# Side-chain swaps in a minibinder for a DUF4265 protein

The target is a DUF4265 domain-containing protein from Gammaproteobacteria.

Target sequence: MQSPAFAKGLASGDRVRMLPETREFELVKRSGNLSIRVFSRTDIEHLSDRITPELEKLGGELERETPRMLGYAIHVSCGFEAIEAILNRHVGQDGQSQWMYGNVYDPQDGTTPLNWWQDILKPE

Starting binder sequence: QNFFNPGGSGSAYMRRLTTRNAVRLYRMMEADPSFRRDVRKHDPEMHRIGIMLYRRYMRMKNQ

Predicted starting complex, target first:
């Protein structure tokens, strides 16, 4: 079962199952994709025109667009540094936009790193 | 600065980045009620996280 892009610390392509008692989802396997949310008070379409082609060059994908938000999925093997360089060039420069990862932190506290990428990026 | 959780590359950096970005998102929501409503409607988890991290940041800053 494919998870919603913005659900509780999950990303597109994560394998989940529904627990019959609670009808909540349990993570079975992470896809390796980072979930990225970009928010803007204005001009989300202009931001998409700038960001989406650059992320697509790294293999990322725009998965959701609302008037105030863009949702991307991109595999963590692309590297946090490269992804953040793209985002920081276009987001937050005028105080009208901001971005967040959706699945790198504990959903309960919002800031403790989950570190799941450690196993994917671990050298031999 | 904060070297907690060295098991993941950039873990301390990631925590600072998440906090900074959440505080900035909250400030946008505080300044713009219609934007805040849209964030709550379309991404309620990030709405909750933004508020939670801003409040935590303000408590630590006031100590």
């Amino acid at each position: 079962m494919q998870s919603p892009a913005f659900a509780k610390g999950l990303a597109s392509g994560d394998r989940v199952r529904m627990l019959p008692e609670t009808r909540e989802f349990e993570l079975v396997k992470r896809s390796g994709n980072l979930s990225i949310r970009v928010f803007s008070r204005t001009d989300i379409e202009h931001l998409s025109d700038r960001i989406t082609p650059e992320l697509e060059k790294l293999g990322g994908e725009l998965e959701r667009e609302t008037p105030r938000m863009l949702g991307y999925a991109i595999h963590v093997s692309c590297g946090f540094e490269a992804i953040e360089a793209i985002l920081n060039r276009h987001v937050g420069q005028d105080g009208q936009s901001q971005w967040m990862y959706g699945n790198v932190y504990d959903p309960q506290d919002g800031t403790t790193p989950l570190n799941w990428w450690q196993d994917i990026l671990k050298p031999e | 600065q904060n070297f907690f959780n060295p098991g993941g590359s950039g873990s301390a950096y990631m925590r600072r980045l998440t906090t900074r970005n959440a505080v900035r998102l909250y400030r946008m929501m505080e300044a713009d009620p219609s934007f805040r409503r849209d964030v709550r409607k379309h991404d309620p988890e990030m709405h909750r996280i933004g508020i939670m991290l801003y409040r935590r940041y303000m408590r630590m800053k006031n100590q």

All structures and outcomes here come from computation, and none from experiment.

## The first helix and the flanking contacts

What does R15I+T19I do to the binder? Its Arg15 rests on the target's Thr111, which its Thr19 only grazes. The pair is predicted to be tolerated, ranking level with the start, and is not kept. Both isoleucines lie against Thr111, so this spot appears to accept hydrocarbon without rewarding it.

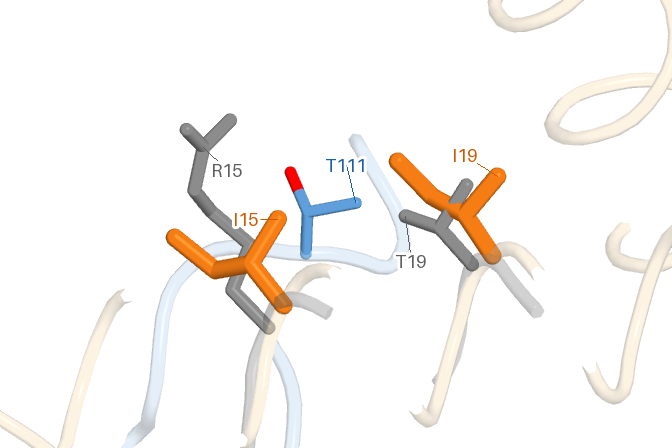
R15I+T19I beside the target's Thr111, with old side chains in gray, new ones in orange and target residues in blue. These views use one predicted model apiece and draw its polar contacts as dashes; the discussion ignores those that don't recur across predictions.

How does S9V+L53K fare? The binder's Ser9, in a loop, brushes the target's Trp117, while Leu53 in its third helix covers Gly110 and Thr111. The ranking hardly moves, and the start is retained. Val9 finds the target's Phe80, and Lys53 meets Tyr105 and hydrogen-bonds to the Gly110 backbone. Lysine's long carbon stem may stand in for leucine.

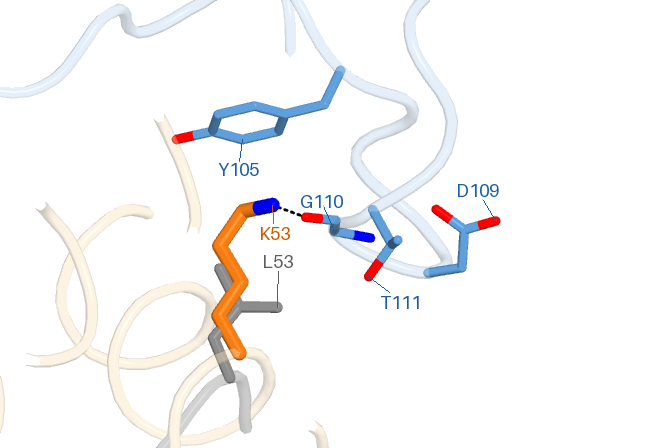
L53K near the target's Tyr105, Asp109, Gly110 and Thr111.

What about S9E+E45K? Ser9 skims the target's Trp117, and Glu45 in the binder's third helix skims Lys8 and Pro107. This round ranks worse than the start. Glu9 finds no lasting partner, and Lys45 only brushes the target's Ala7 and Lys8. Placing one lysine beside another may cause repulsion.

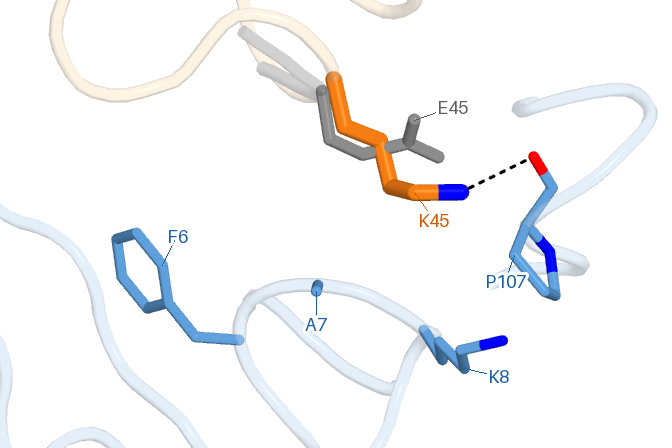
E45K near the target's Ala7, Lys8 and Pro107.

## Around the target's Phe39 and Arg68

What happens with L25V+F35H? Leu25 in the binder's first helix and Phe35 in its second both press on the target's Phe39, and Phe35 also reaches Ser40, Arg41 and Arg68. The pair is predicted to be severely damaging. No reliable placement of the binder emerges, perhaps because a shorter side chain and a more polar ring erode the same hydrophobic cluster.

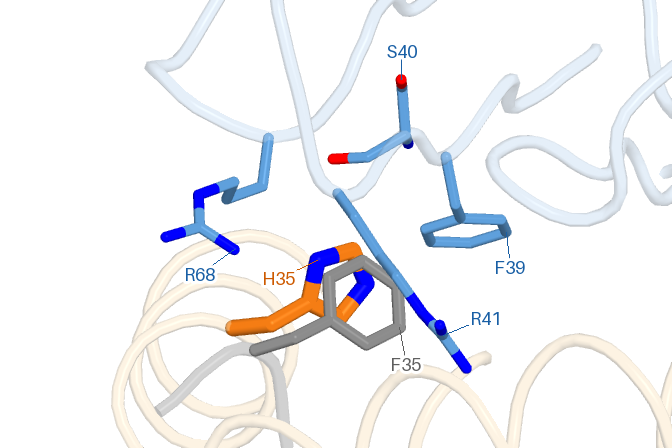
F35H by the target's Phe39, Ser40, Arg41 and Arg68.

Where does S34D+H42N+L53I lead? In the binder's second helix, Ser34 hydrogen-bonds to the target's Arg68 and His42 leans on Thr66, while Leu53 lies over Gly110 and Thr111. The trio is predicted to be advantageous and becomes the best design so far. Asn42 hydrogen-bonds to the target's Thr66 and, through its backbone, to Arg64. Ile53 keeps the Gly110 contact. Asp34 has no stable partner, though its charge may suit the nearby arginines. No single swap can be credited.

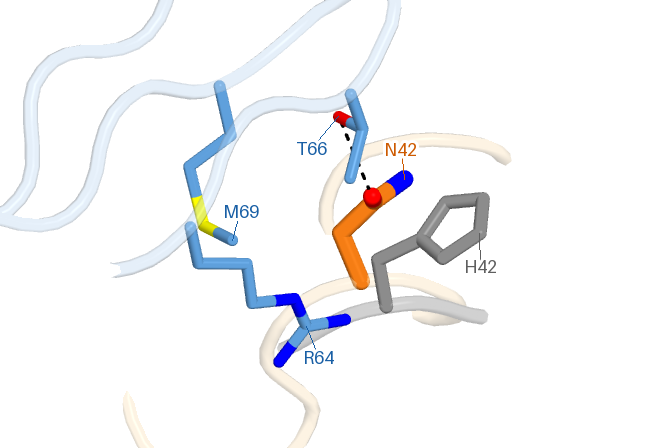
H42N among the target's Arg64, Thr66 and Met69.

How does F4H+F35M+I53Q compare with this new design? The binder's Phe4 has no regular partner, Phe35 sits on the target's Phe39, Ser40 and Arg41, and Ile53 touches Gly110. The variant ranks worse. His4 stays unengaged, Met35 preserves the ring's contacts and reaches Arg68, and Gln53 hydrogen-bonds to the target's Asp109 backbone. Flexible methionine may fill the site less well than a flat ring.

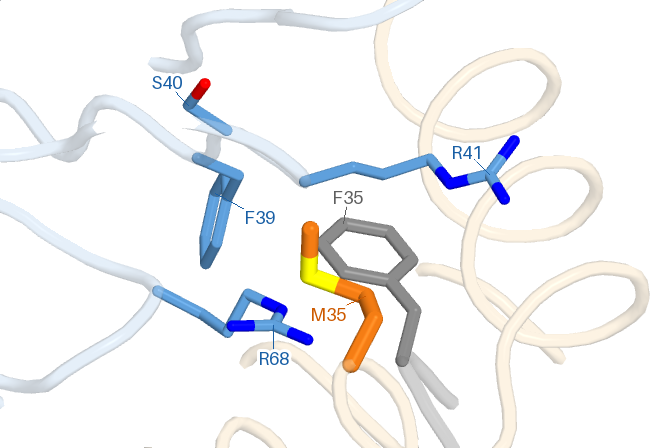
F35M against the target's Phe39, Ser40, Arg41 and Arg68.

What follows from R24S+F35D? Arg24 in the binder's first helix lies along the target's Gln98, and Phe35 adjoins Phe39. The swaps are predicted to destabilize the complex greatly. The binder cannot be positioned with any certainty, plausibly because a small charged group replaces a ring in the hydrophobic cluster.

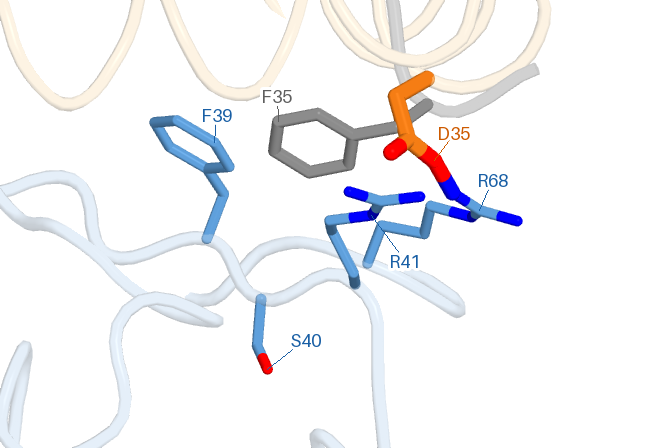
F35D near the target's Phe39, Ser40, Arg41 and Arg68.

And N21K+L25Q+D38A? The binder's Asn21 touches the target's Gln98 and hydrogen-bonds to the Trp99 backbone, Leu25 meets Phe39 and Gln98, and Asp38 forms a salt bridge with Arg68. This round ranks far worse. It yields no dependable model of the complex, and with hydrogen bonding, hydrophobic contact and charge pairing all disturbed, the cause cannot be narrowed down.

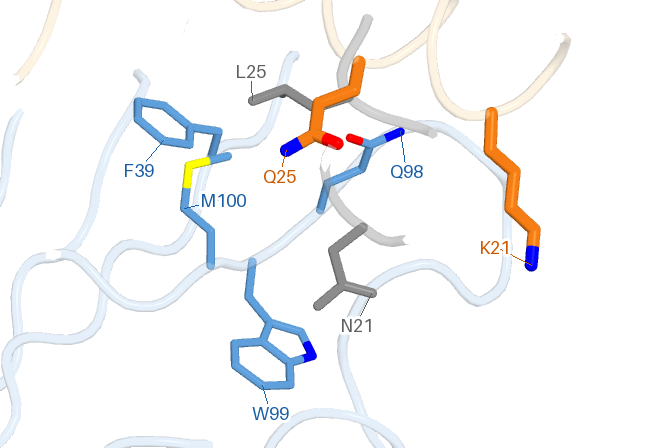
L25Q+N21K by the target's Phe39, Gln98, Trp99 and Met100.

What does S11A+N42H change? Ser11 in the binder's first helix grazes the target's Pro113 and Asn115, while Asn42 hydrogen-bonds to Arg64 and Thr66. The pair is predicted to be neutral and is not adopted. Ala11 still brushes Pro113. The restored His42 keeps the backbone bond to Arg64 but loses the bond to Thr66, which suggests that asparagine alone does not explain the earlier gain.

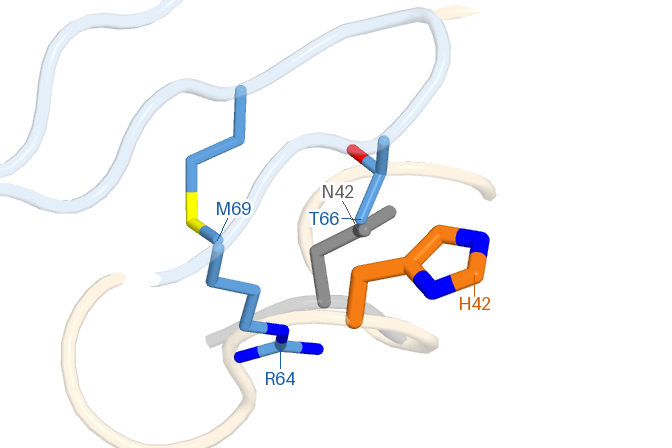
N42H beside the target's Arg64, Thr66 and Met69.

Does N5G+S11A+N42H behave differently? The added swap removes the binder's Asn5, a loop residue with no consistent partner, while Ser11 and Asn42 start as before. Again the ranking is essentially unchanged, and nothing is carried forward. Gly5 is also unengaged and the other contacts repeat, so this side chain seems dispensable.

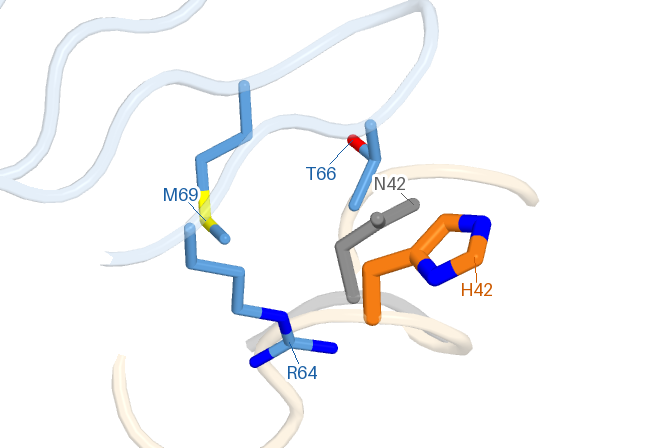
N42H, in the variant that includes N5G, with the target's Arg64, Thr66 and Met69.

What comes of A22E+D38L+E45Q? Ala22 in the binder's first helix touches the target's Met100, Asp38 pairs with Arg68, and Glu45 rests against Lys8. The combination is predicted to be highly damaging. Glu22 still meets Met100, Leu38 touches Arg68 without a salt bridge, and Gln45 hydrogen-bonds to the Lys8 backbone. Removing acids from two basic partners, while setting another against methionine, probably outweighs that new bond.

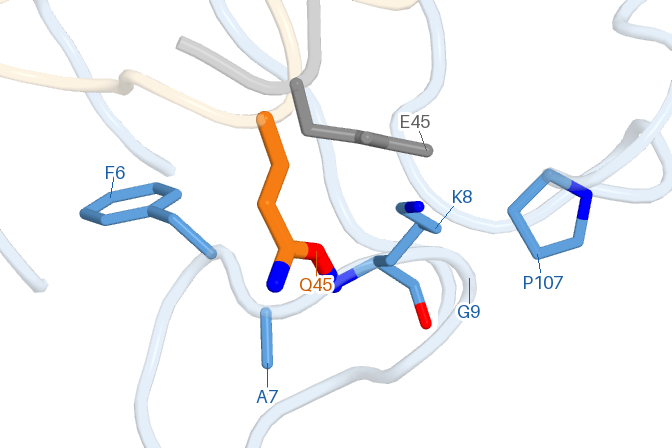
E45Q near the target's Phe6, Ala7, Lys8 and Pro107.

How does N2L+R15V+M46W turn out? The binder's Asn2 is unengaged, Arg15 skims the target's Thr111 and Pro113, and Met46 in the third helix nestles against Phe39 and Met100. The variant falls far below the best design so far. Leu2 stays free, and Val15 settles on Thr111 and Pro113. Trp46 keeps Met100 and reaches the target's Arg37 and Tyr105 but leaves Phe39, so it may be too bulky for the cluster.

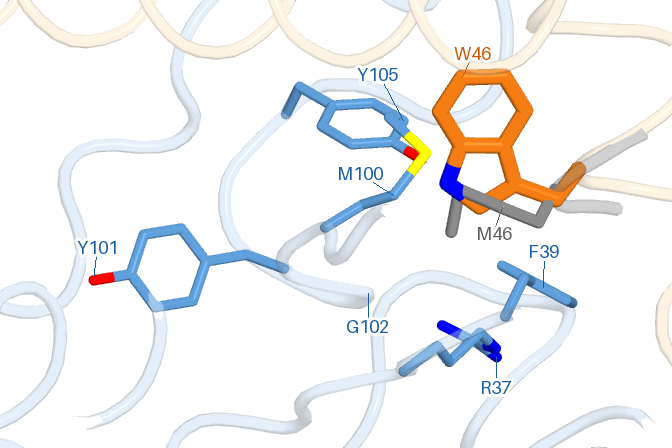
M46W among the target's Arg37, Phe39, Met100 and Tyr105.

What is the effect of F35W+R56S? Phe35 lies on the target's Phe39, Ser40 and Arg41, and Arg56 in the binder's third helix brushes Asp109 and Thr111. The pair is predicted to destabilize the complex sharply. Trp35 keeps those neighbors and hydrogen-bonds to the Ser40 backbone, while Ser56 only grazes Thr111. The binder's Asp38 loses close contact with the target's Arg68, hinting at crowding, but the contacts hardly explain so large a drop.

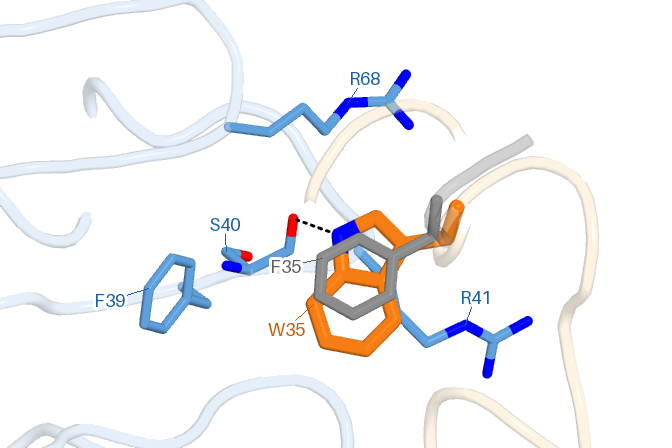
F35W against the target's Phe39, Ser40, Arg41 and Arg68.

## The target's Tyr105 loop and neighboring strands

What does T18Q+R59K bring? Thr18 in the binder's first helix touches the target's Tyr105, whereas Arg59 in the third has no fixed partner. The pair ranks better and becomes the best design so far. Gln18 keeps Tyr105, reaches Thr111 and hydrogen-bonds to the Gly110 backbone. The binder's Arg15 gains a hydrogen bond to the target's Thr112, although its Met14 leaves Phe80 and Tyr101. With Lys59 unengaged, glutamine's longer reach is the likelier, though unproven, explanation.

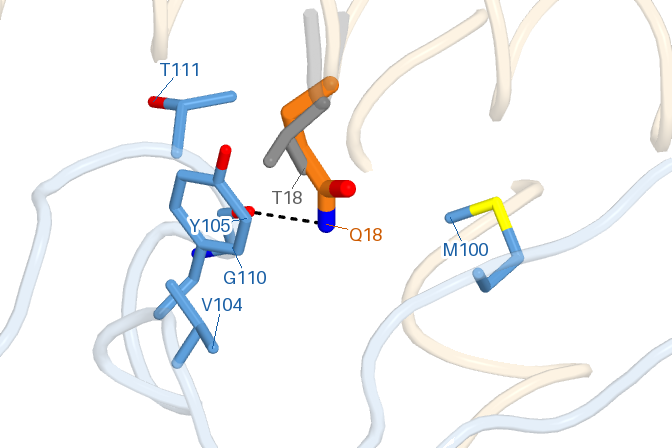
T18Q near the target's Tyr105, Gly110 and Thr111.

How does F35Q+D38P+E45I perform? The binder's Phe35 spans the target's Phe39, Ser40, Arg41 and Arg68, Asp38 pairs with Arg68, and Glu45 touches Lys8. The predicted damage is severe. No trustworthy arrangement of the complex results. The ring and both acids are gone, and proline may also distort the binder's second helix.

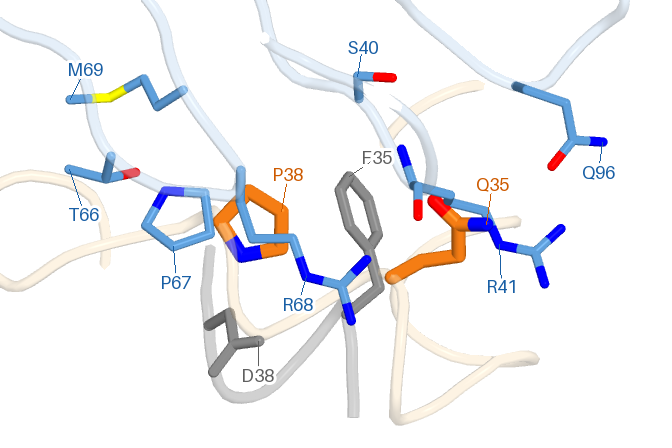
F35Q+D38P, overlaid on the earlier design's pose, near the target's Ser40, Arg41 and Arg68.

What about Y13H+R24V? In the binder's first helix, Tyr13 now only grazes the target's Glu84, and Arg24 lies along Gln98. Both swaps together are predicted to be tolerated, leaving the best design so far in place. His13 hydrogen-bonds to Glu84 and Val24 maintains the Gln98 contact, so position 24 apparently needs no positive charge.

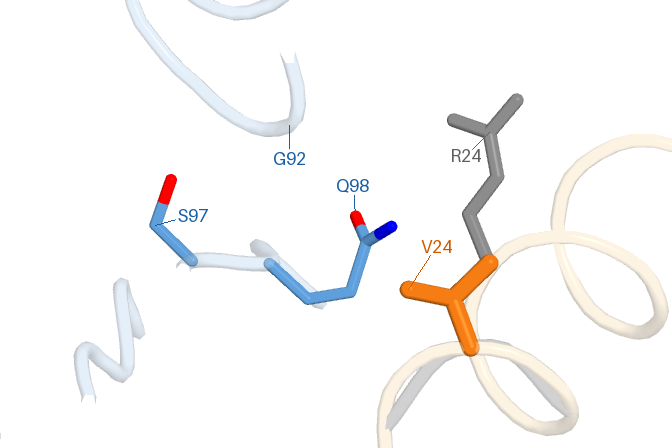
R24V beside the target's Gly92, Ser97 and Gln98.

Does Y13F+D43E+M52R shift the balance? The binder's Tyr13 brushes the target's Glu84, Asp43 in a loop pairs with Arg37 and touches Phe39, and Met52 in the third helix covers Gln108 and Asp109. The variant ranks about the same and is set aside. Phe13 remains marginal, Glu43 forms salt bridges with both Arg37 and Arg64, and Arg52 hydrogen-bonds to the Gln108 backbone. Losses, including the binder's Asn42 bond to Arg64, may offset these additions.

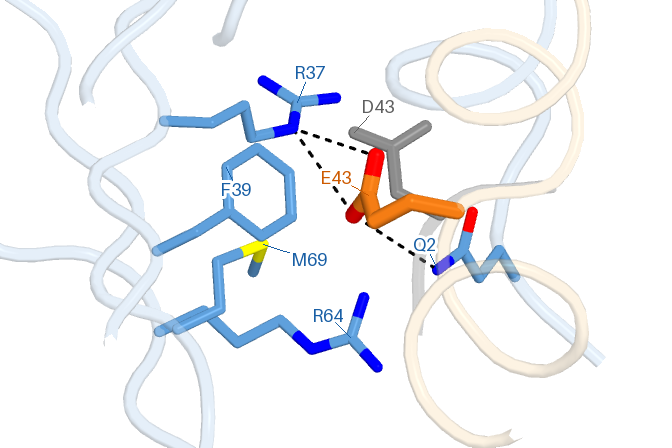
D43E among the target's Arg37, Phe39, Arg64 and Met69.

What results from N21W+D32A+R48M? The binder's Asn21 hydrogen-bonds to the target's Gln98 and the Trp99 backbone, Asp32 in a loop pairs with Arg41, and Arg48 in the third helix bonds to the Pro107 backbone. The trio ranks worse. Trp21 lies across Gln98, Trp99 and Met100 without hydrogen bonds, Ala32 scarcely reaches Arg41, and Met48 disengages. Nonpolar bulk seems a poor substitute for these polar links.

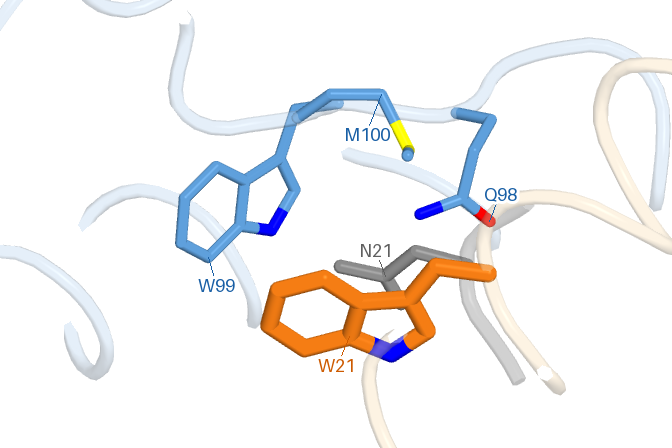
N21W against the target's Gln98, Trp99 and Met100.

## What this target wants from a binder

The best design overall carries T18Q+S34D+H42N+L53I+R59K. It ranks far better than the start, and its interface is predicted with confidence.

Final binder sequence: QNFFNPGGSGSAYMRRLQTRNAVRLYRMMEADPDFRRDVRKNDPEMHRIGIMIYRRYMKMKNQ

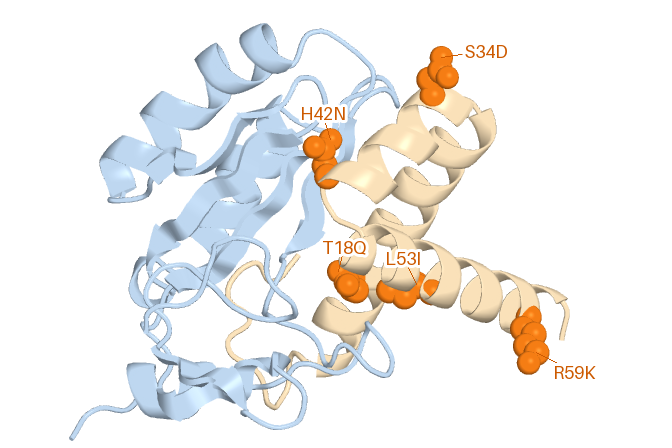
The final complex, with the target in pale blue, the binder in pale orange and side chains that differ from the start as orange spheres.

The predictions favor a snug hydrophobic cluster of binder Leu25, Phe35, Val39 and Met46 around the target's Phe39. Every variant altering position 25, 35 or 46 ranks lower, though always with other swaps present.

Around this cluster, they favor acids facing the target's basic residues: binder Asp32 at Arg41, Asp38 at Arg68, aspartate or glutamate 43 at Arg37, and Glu45 near Lys8. They also favor polar side chains that reach the target's backbone, as binder Gln18 does at Gly110, Asn21 at Trp99 and Arg48 at Pro107. Binder positions 5, 11, 13, 24, 42 and 52 accept at least some substitution.

The predictions argue against shrinking the cluster's side chains, making them polar or enlarging them to tryptophan, and against removing the acids around it.